# Nanobody design against a RelE/ParE family toxin

The target is the toxin component of a toxin-antitoxin system from Campylobacter ureolyticus, a member of the RelE/ParE family, possibly represented here by just one domain.

Target sequence: MIIYSSRFYKELENITAFILKDSQQRALKFSDELFLKIENIPNHPLAYPEYKDNEFIRKLIYKKYVIPFEILKDDIYILGIFKNNLWSK

The binder is a 118-residue nanobody, numbered sequentially along its chain.

Starting sequence: QVQLVESGGGLVQPGGSLRLSCVDSRSISGVNPLNWYRQAPGKERELVAALLRPRFTLYADSVKGRFTISRDNAKNTVYLQMRDLKPEDTAVYYCNLKPRGSPDSPPWGQGTQVTVSS

The site is helical. It combines aromatic and aliphatic target residues, including Tyr9, Leu12, Leu20, Leu28 and Phe35, with polar Thr16 and Ser31 and acidic Asp32 and Glu39. The nanobody initially meets it mostly through CDR2, its second complementarity-determining loop.

Every structure and outcome here comes from computation, with nothing measured in a laboratory. Each mutant is built from and compared with the parent, the best design so far. Headings name changes to the binder.

## Valine in place of Leu34, isoleucine in place of Leu58

This mutant ranks far higher and becomes the parent. In CDR2, position 58 keeps touching the target's Thr16 but trades Ala27 and Leu28 for Leu20, while the binder's Pro99 leaves Leu28. Position 34, in CDR1, makes no consistent contact with either side chain. Isoleucine's branching may fit better, but the two changes share the credit.

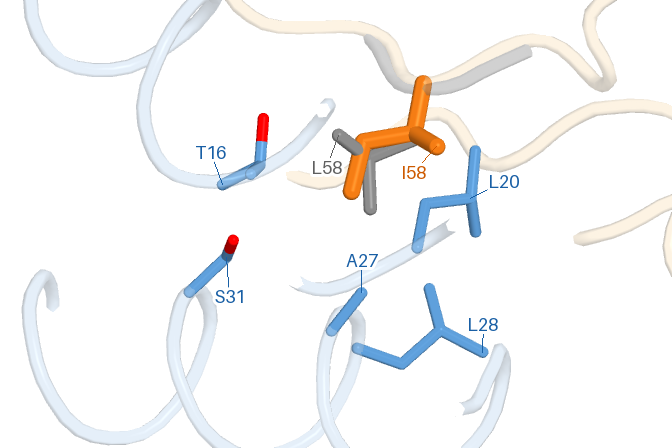
Position 58 with the old leucine in gray, the new isoleucine in orange, and target Thr16, Leu20, Ala27 and Leu28 in blue. Here and below, any dashes link polar atoms that lie close in one sampled model; only those that persist from model to model count as bonds in the text.

## Lysine in place of Pro33, tyrosine in place of Phe56

The pair is predicted to weaken binding greatly. Lys33 rests against the target's Asp32, which proline only grazed. Tyr56 hydrogen-bonds to target Thr16, but phenylalanine's packing there and on Glu13 disappears, as does the salt bridge from binder Arg53 to Asp32. The added hydroxyl may disturb a snug aromatic fit.

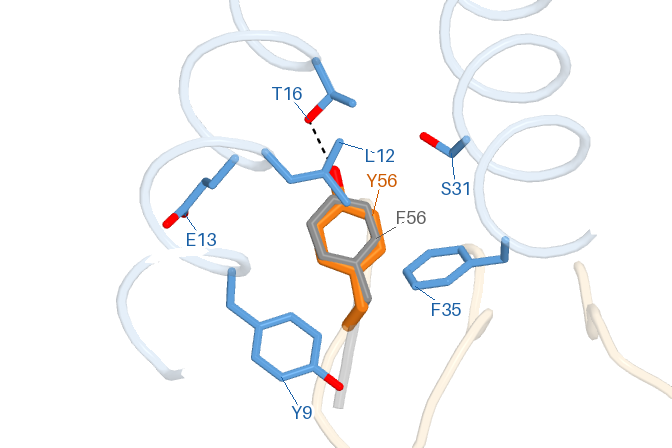
Tyrosine in place of Phe56, near target Tyr9, Leu12, Thr16 and Phe35.

## Isoleucine in place of Asn32, alanine in place of Pro33, leucine in place of Arg53, tyrosine in place of Phe56

This mutant ranks far lower, and its position on the target is uncertain. Leucine cannot reproduce Arg53's salt bridges to target Asp32 and Glu39, a possible cause among four simultaneous changes.

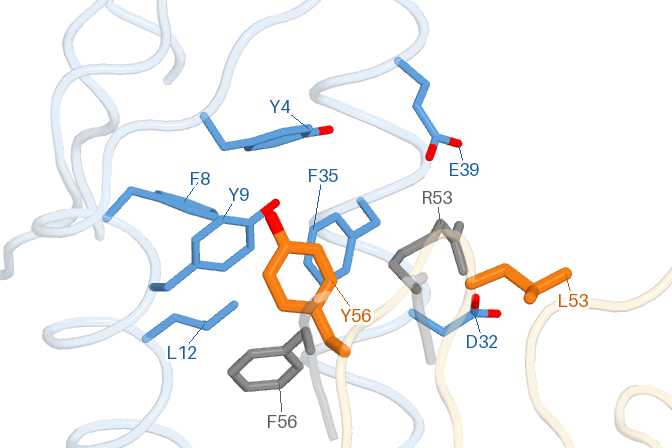
Tyr56 and Leu53 overlaid on the parent's pose, near target Tyr9, Asp32, Phe35 and Glu39.

## Phenylalanine in place of Leu52, alanine in place of Phe56

The result is a much poorer predicted binder with no reliable placement. In the parent, Phe56 lies against the target's Tyr9, Leu12, Glu13, Thr16 and Phe35. Alanine's methyl group probably leaves much of that surface uncovered.

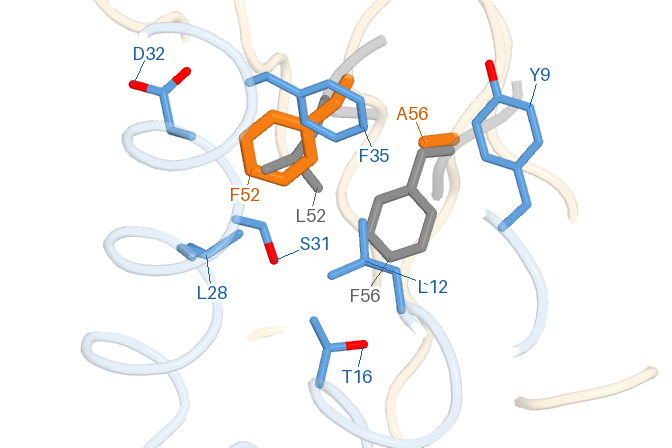
Ala56 and Phe52 overlaid on the parent's pose, near target Tyr9, Leu12, Leu28 and Phe35.

## Isoleucine in place of Leu52, alanine in place of Phe56, aspartate in place of Pro99, valine in place of Arg100

Again the mutant ranks far lower and cannot be placed with confidence. The two CDR3 residues, 99 and 100, had no lasting target contacts to lose, so suspicion falls mainly on the missing ring at 56.

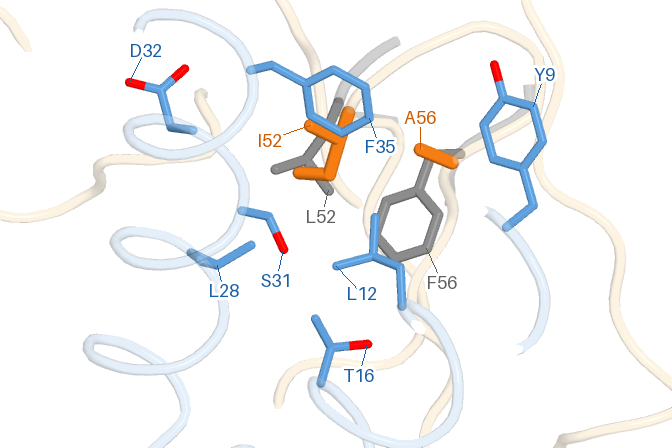
Ala56 and Ile52, with target Tyr9, Leu12, Leu28 and Phe35.

## Serine in place of Asn32, phenylalanine in place of Leu52

The ranking is essentially unchanged, and the parent stays. Ser32, like asparagine, only brushes the target's Asp32. Phe52 keeps leucine's contacts with target Leu28, Ser31 and Asp32 and adds Phe35, while binder Arg53 loses both salt bridges. Gains may offset losses. Since Phe52 is tolerated here, Ala56 looks the likelier problem in their earlier pairing.

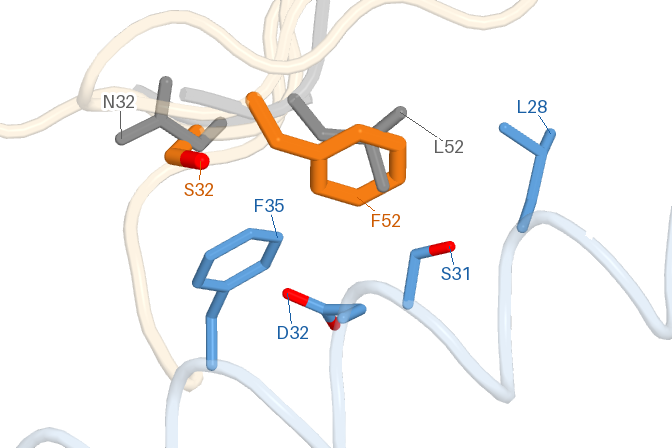
Phe52 and Ser32, with target Leu28, Ser31, Asp32 and Phe35.

## Histidine in place of Pro33, glutamine in place of Leu52, tyrosine in place of Arg55, glutamine in place of Ile58

Together these are predicted to weaken binding. Both glutamines hydrogen-bond to the target's Ser31, and His33 reaches Leu28 and Asp32. However, position 58 leaves target Leu20, position 55 loosens against Tyr9, and binder Arg53 loses its salt bridges. The new hydrogen bonds apparently cannot repay these losses.

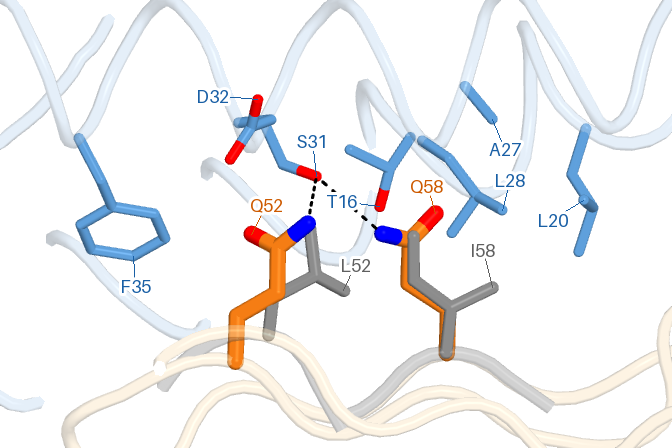
Gln58 and Gln52, with target Thr16, Leu20, Ser31 and Phe35.

## Tyrosine in place of Arg53, tyrosine in place of Arg55, valine in place of Ile58, tryptophan in place of Tyr59

This mutant ranks far lower, with no dependable model of the complex. It removes two positive charges from CDR2 and shortens the side chain that met target Leu20, so blame cannot be assigned.

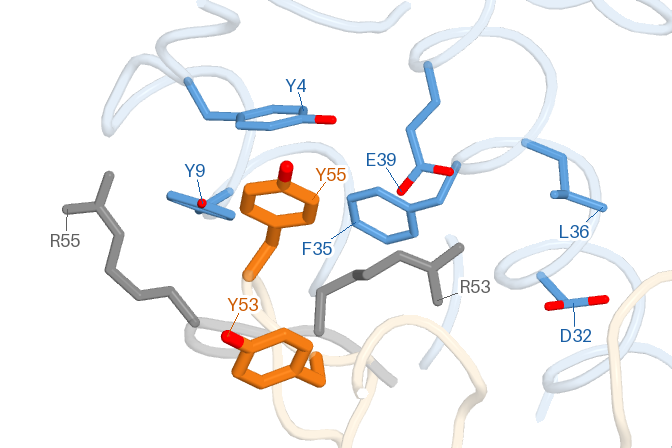
Tyr53 and Tyr55, with target Tyr9, Asp32, Phe35 and Glu39.

## Threonine in place of Leu52, tyrosine in place of Arg53

Predicted binding weakens sharply. Thr52 touches only the target's Phe35, and Tyr53 has no stable contact where arginine bridged two acidic residues. A neutral ring seems a poor substitute for a long, flexible cation, although threonine may contribute too.

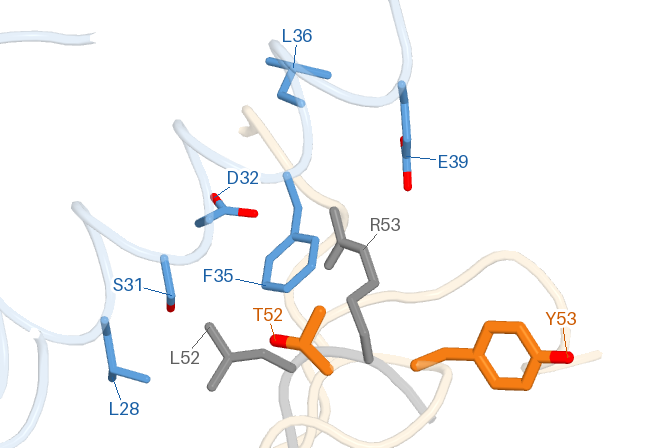
Tyr53 and Thr52, with target Asp32, Phe35 and Glu39.

## Asparagine in place of Pro33, histidine in place of Arg53, leucine in place of Phe56, serine in place of Ile58

The mutant is a far poorer predicted binder whose pose is unresolved. Three contacting CDR2 side chains shrink at once, plausibly costing both charge pairing and hydrophobic coverage.

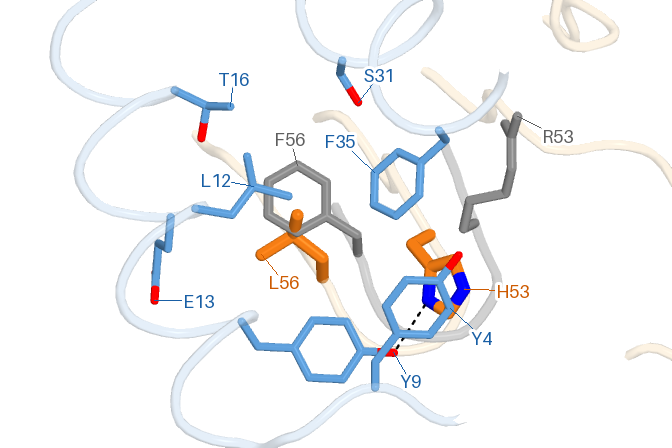
Leu56 and His53, with target Tyr9, Leu12, Thr16 and Phe35.

## Asparagine in place of Leu52, phenylalanine in place of Arg55

This pair ranks lower. Phe55 still lies against the target's Tyr9, but Asn52 exchanges Leu28, Ser31 and Asp32 for Phe35 alone, and binder Ile58 loses Thr16. Either a polar residue at 52 or the lost charge at 55 could be responsible.

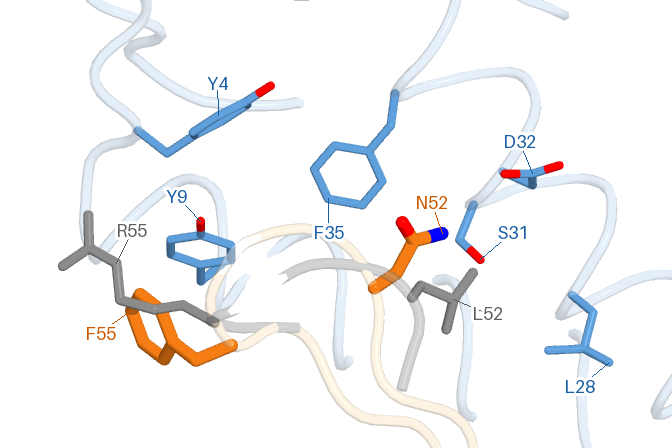
Asn52 and Phe55, with target Tyr9, Leu28 and Phe35.

## Isoleucine in place of Leu52, serine in place of Arg53, tyrosine in place of Phe56, leucine in place of Ile58

The combination ranks far lower. Ser53 touches target Phe35 but forms no salt bridges, and Leu58 only skims Thr16 and Leu28. Tyr56 again hydrogen-bonds to Thr16, and binder Lys98 pairs with target Asp32, evidently without compensating.

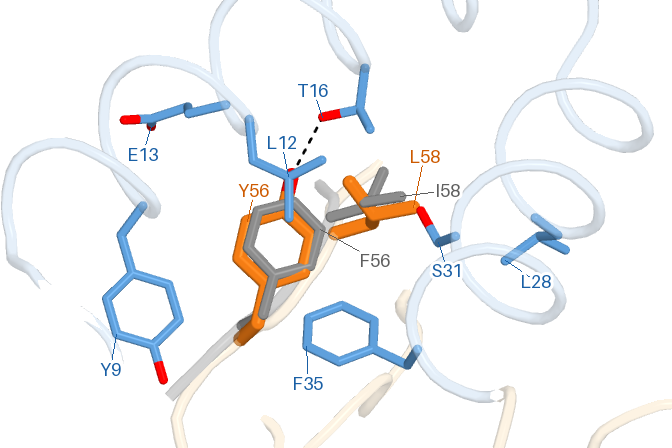
Tyr56 and Leu58, with target Tyr9, Thr16, Leu28 and Phe35.

## Valine in place of Arg55

Alone, this change makes a poorer predicted binder. Valine still contacts the target's Tyr9, yet binder Arg53 loses its bridge to Asp32 and Ile58 loses Thr16. Arg55 may help seat the loop, or its charge may suit this acidic site.

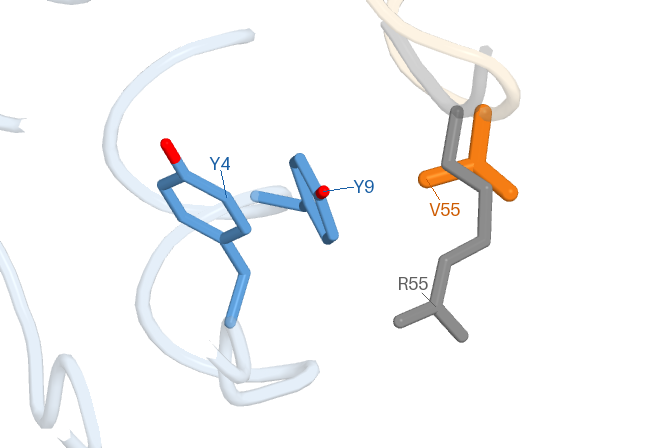
Valine in place of Arg55, beside target Tyr4 and Tyr9.

## Threonine in place of Ile58

This single change is predicted to weaken binding greatly and leaves the pose uncertain. Threonine branches like isoleucine but is shorter and polar, which suggests that the patch at target Thr16 and Leu20 needs nonpolar bulk.

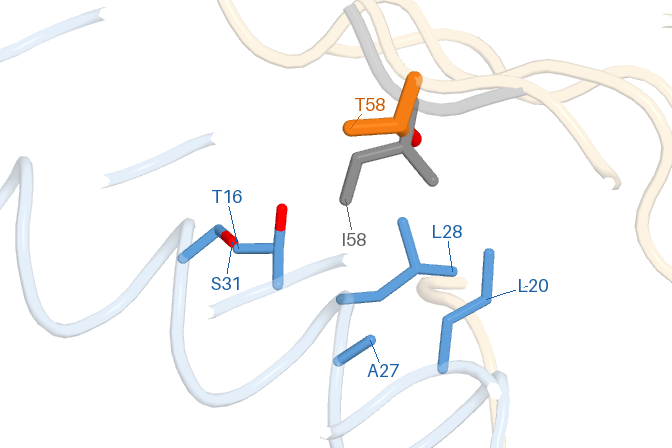
Thr58 overlaid on the parent's pose, near target Thr16, Leu20 and Leu28.

## Arginine in place of Pro33

The mutant ranks higher and becomes the parent. Where proline scarcely reached the target, Arg33 lies along Leu28 and forms a salt bridge with Asp32, taking it over from binder Arg53. Arginine's hydrocarbon stem and charged tip seem well matched to these neighboring nonpolar and acidic residues.

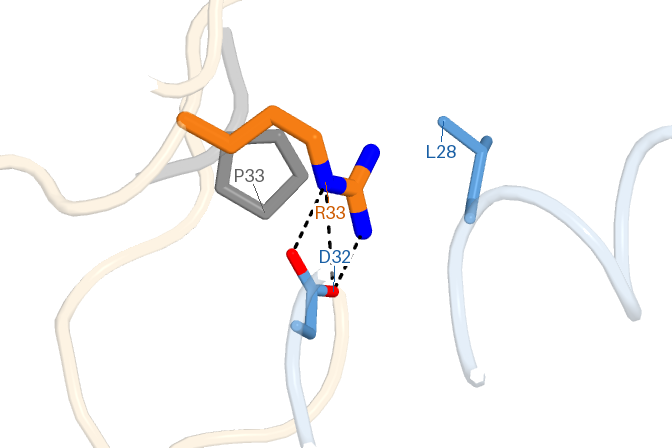
Arginine in place of Pro33, with target Leu28 and Asp32.

## Valine in place of Leu52, glutamate in place of Pro54, asparagine in place of Lys98, glycine in place of Pro106

These four are predicted to strengthen binding and are carried forward. Val52 keeps the target's Phe35 but loses Ser31, position 98 leaves Asp32, and binder Arg100 loses a salt bridge to Glu39. Positions 54 and 106 have no regular contact before or after. The contacts do not explain the gain.

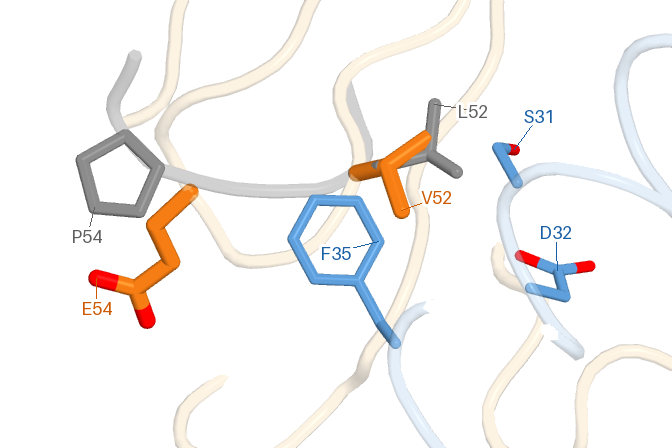
Val52 and Glu54, with target Ser31, Asp32 and Phe35.

## Asparagine in place of Arg33, histidine in place of Ile58

This mutant ranks far lower and has no trustworthy pose. Asparagine cannot form the salt bridge to target Asp32, and histidine brings a polar ring to the Leu20 patch. Either could be costly.

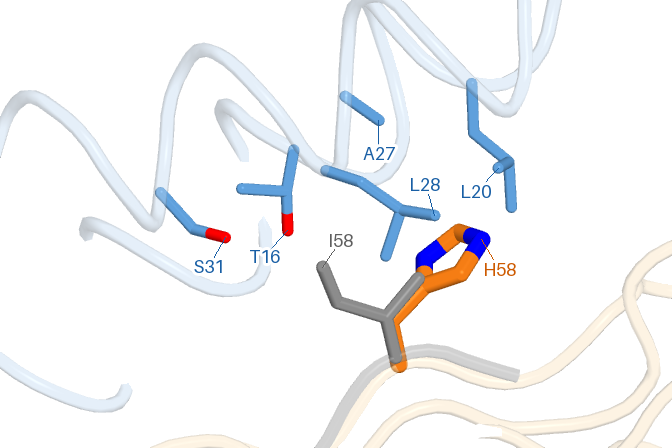
His58 overlaid on the parent's pose, near target Thr16, Leu20 and Leu28.

## Valine in place of Phe56, leucine in place of Ile58

A much poorer predicted binder results. Val56 retains the target's Tyr9, Leu12 and Phe35 but loses Glu13, Thr16 and Ser31, while Leu58 trades Leu20 for Ala27. Hydrogen bonds appear elsewhere, but hydrophobic size and shape seem to matter more.

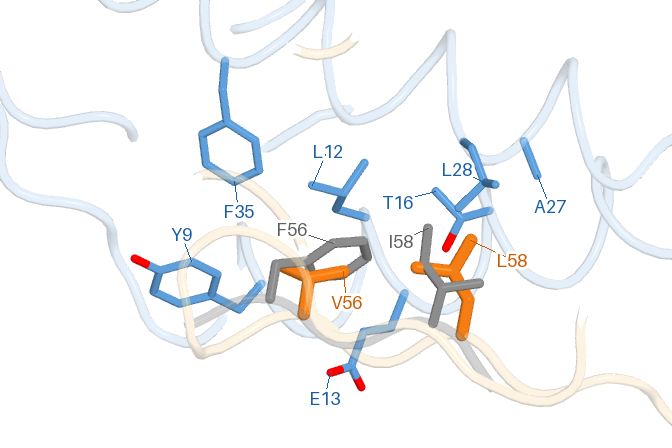
Val56 and Leu58, with target Tyr9, Leu12, Thr16, Ala27 and Phe35.

## The best design

The last parent ranks highest, far above the start, with a confidently predicted interface. It carries Arg33, Val34, Val52, Glu54, Ile58, Asn98 and Gly106.

Final sequence: QVQLVESGGGLVQPGGSLRLSCVDSRSISGVNRVNWYRQAPGKERELVAALVRERFTIYADSVKGRFTISRDNAKNTVYLQMRDLKPEDTAVYYCNLNPRGSPDSGPWGQGTQVTVSS

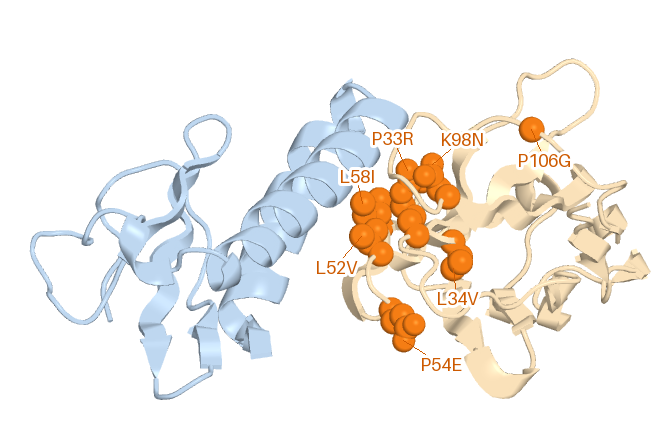
The final complex, with the target pale blue, the binder pale orange, and side chains that differ from the start as orange spheres.

## What this target wants from a binder

The predictions favor a hydrophobic CDR2 core: Phe56 against the target's Tyr9, Leu12, Thr16 and Phe35, and Ile58 against Thr16 and Leu20. Binder position 52 accommodates nonpolar side chains of different sizes near target Phe35.

Around that core they favor arginines: Arg33 for target Leu28 and Asp32, Arg53 for Glu39, and Arg55 beside Tyr9. The binder's framework adds hydrogen bonds from Tyr37 to target Gln25 and from the Leu47 backbone to Gln24, though neither position was varied.

The predictions disfavor polar residues at binder position 58, valine at 55, and trading packing for hydrogen bonds. Every mutant replacing Phe56 or Arg53 also ranks far lower, although always alongside other changes.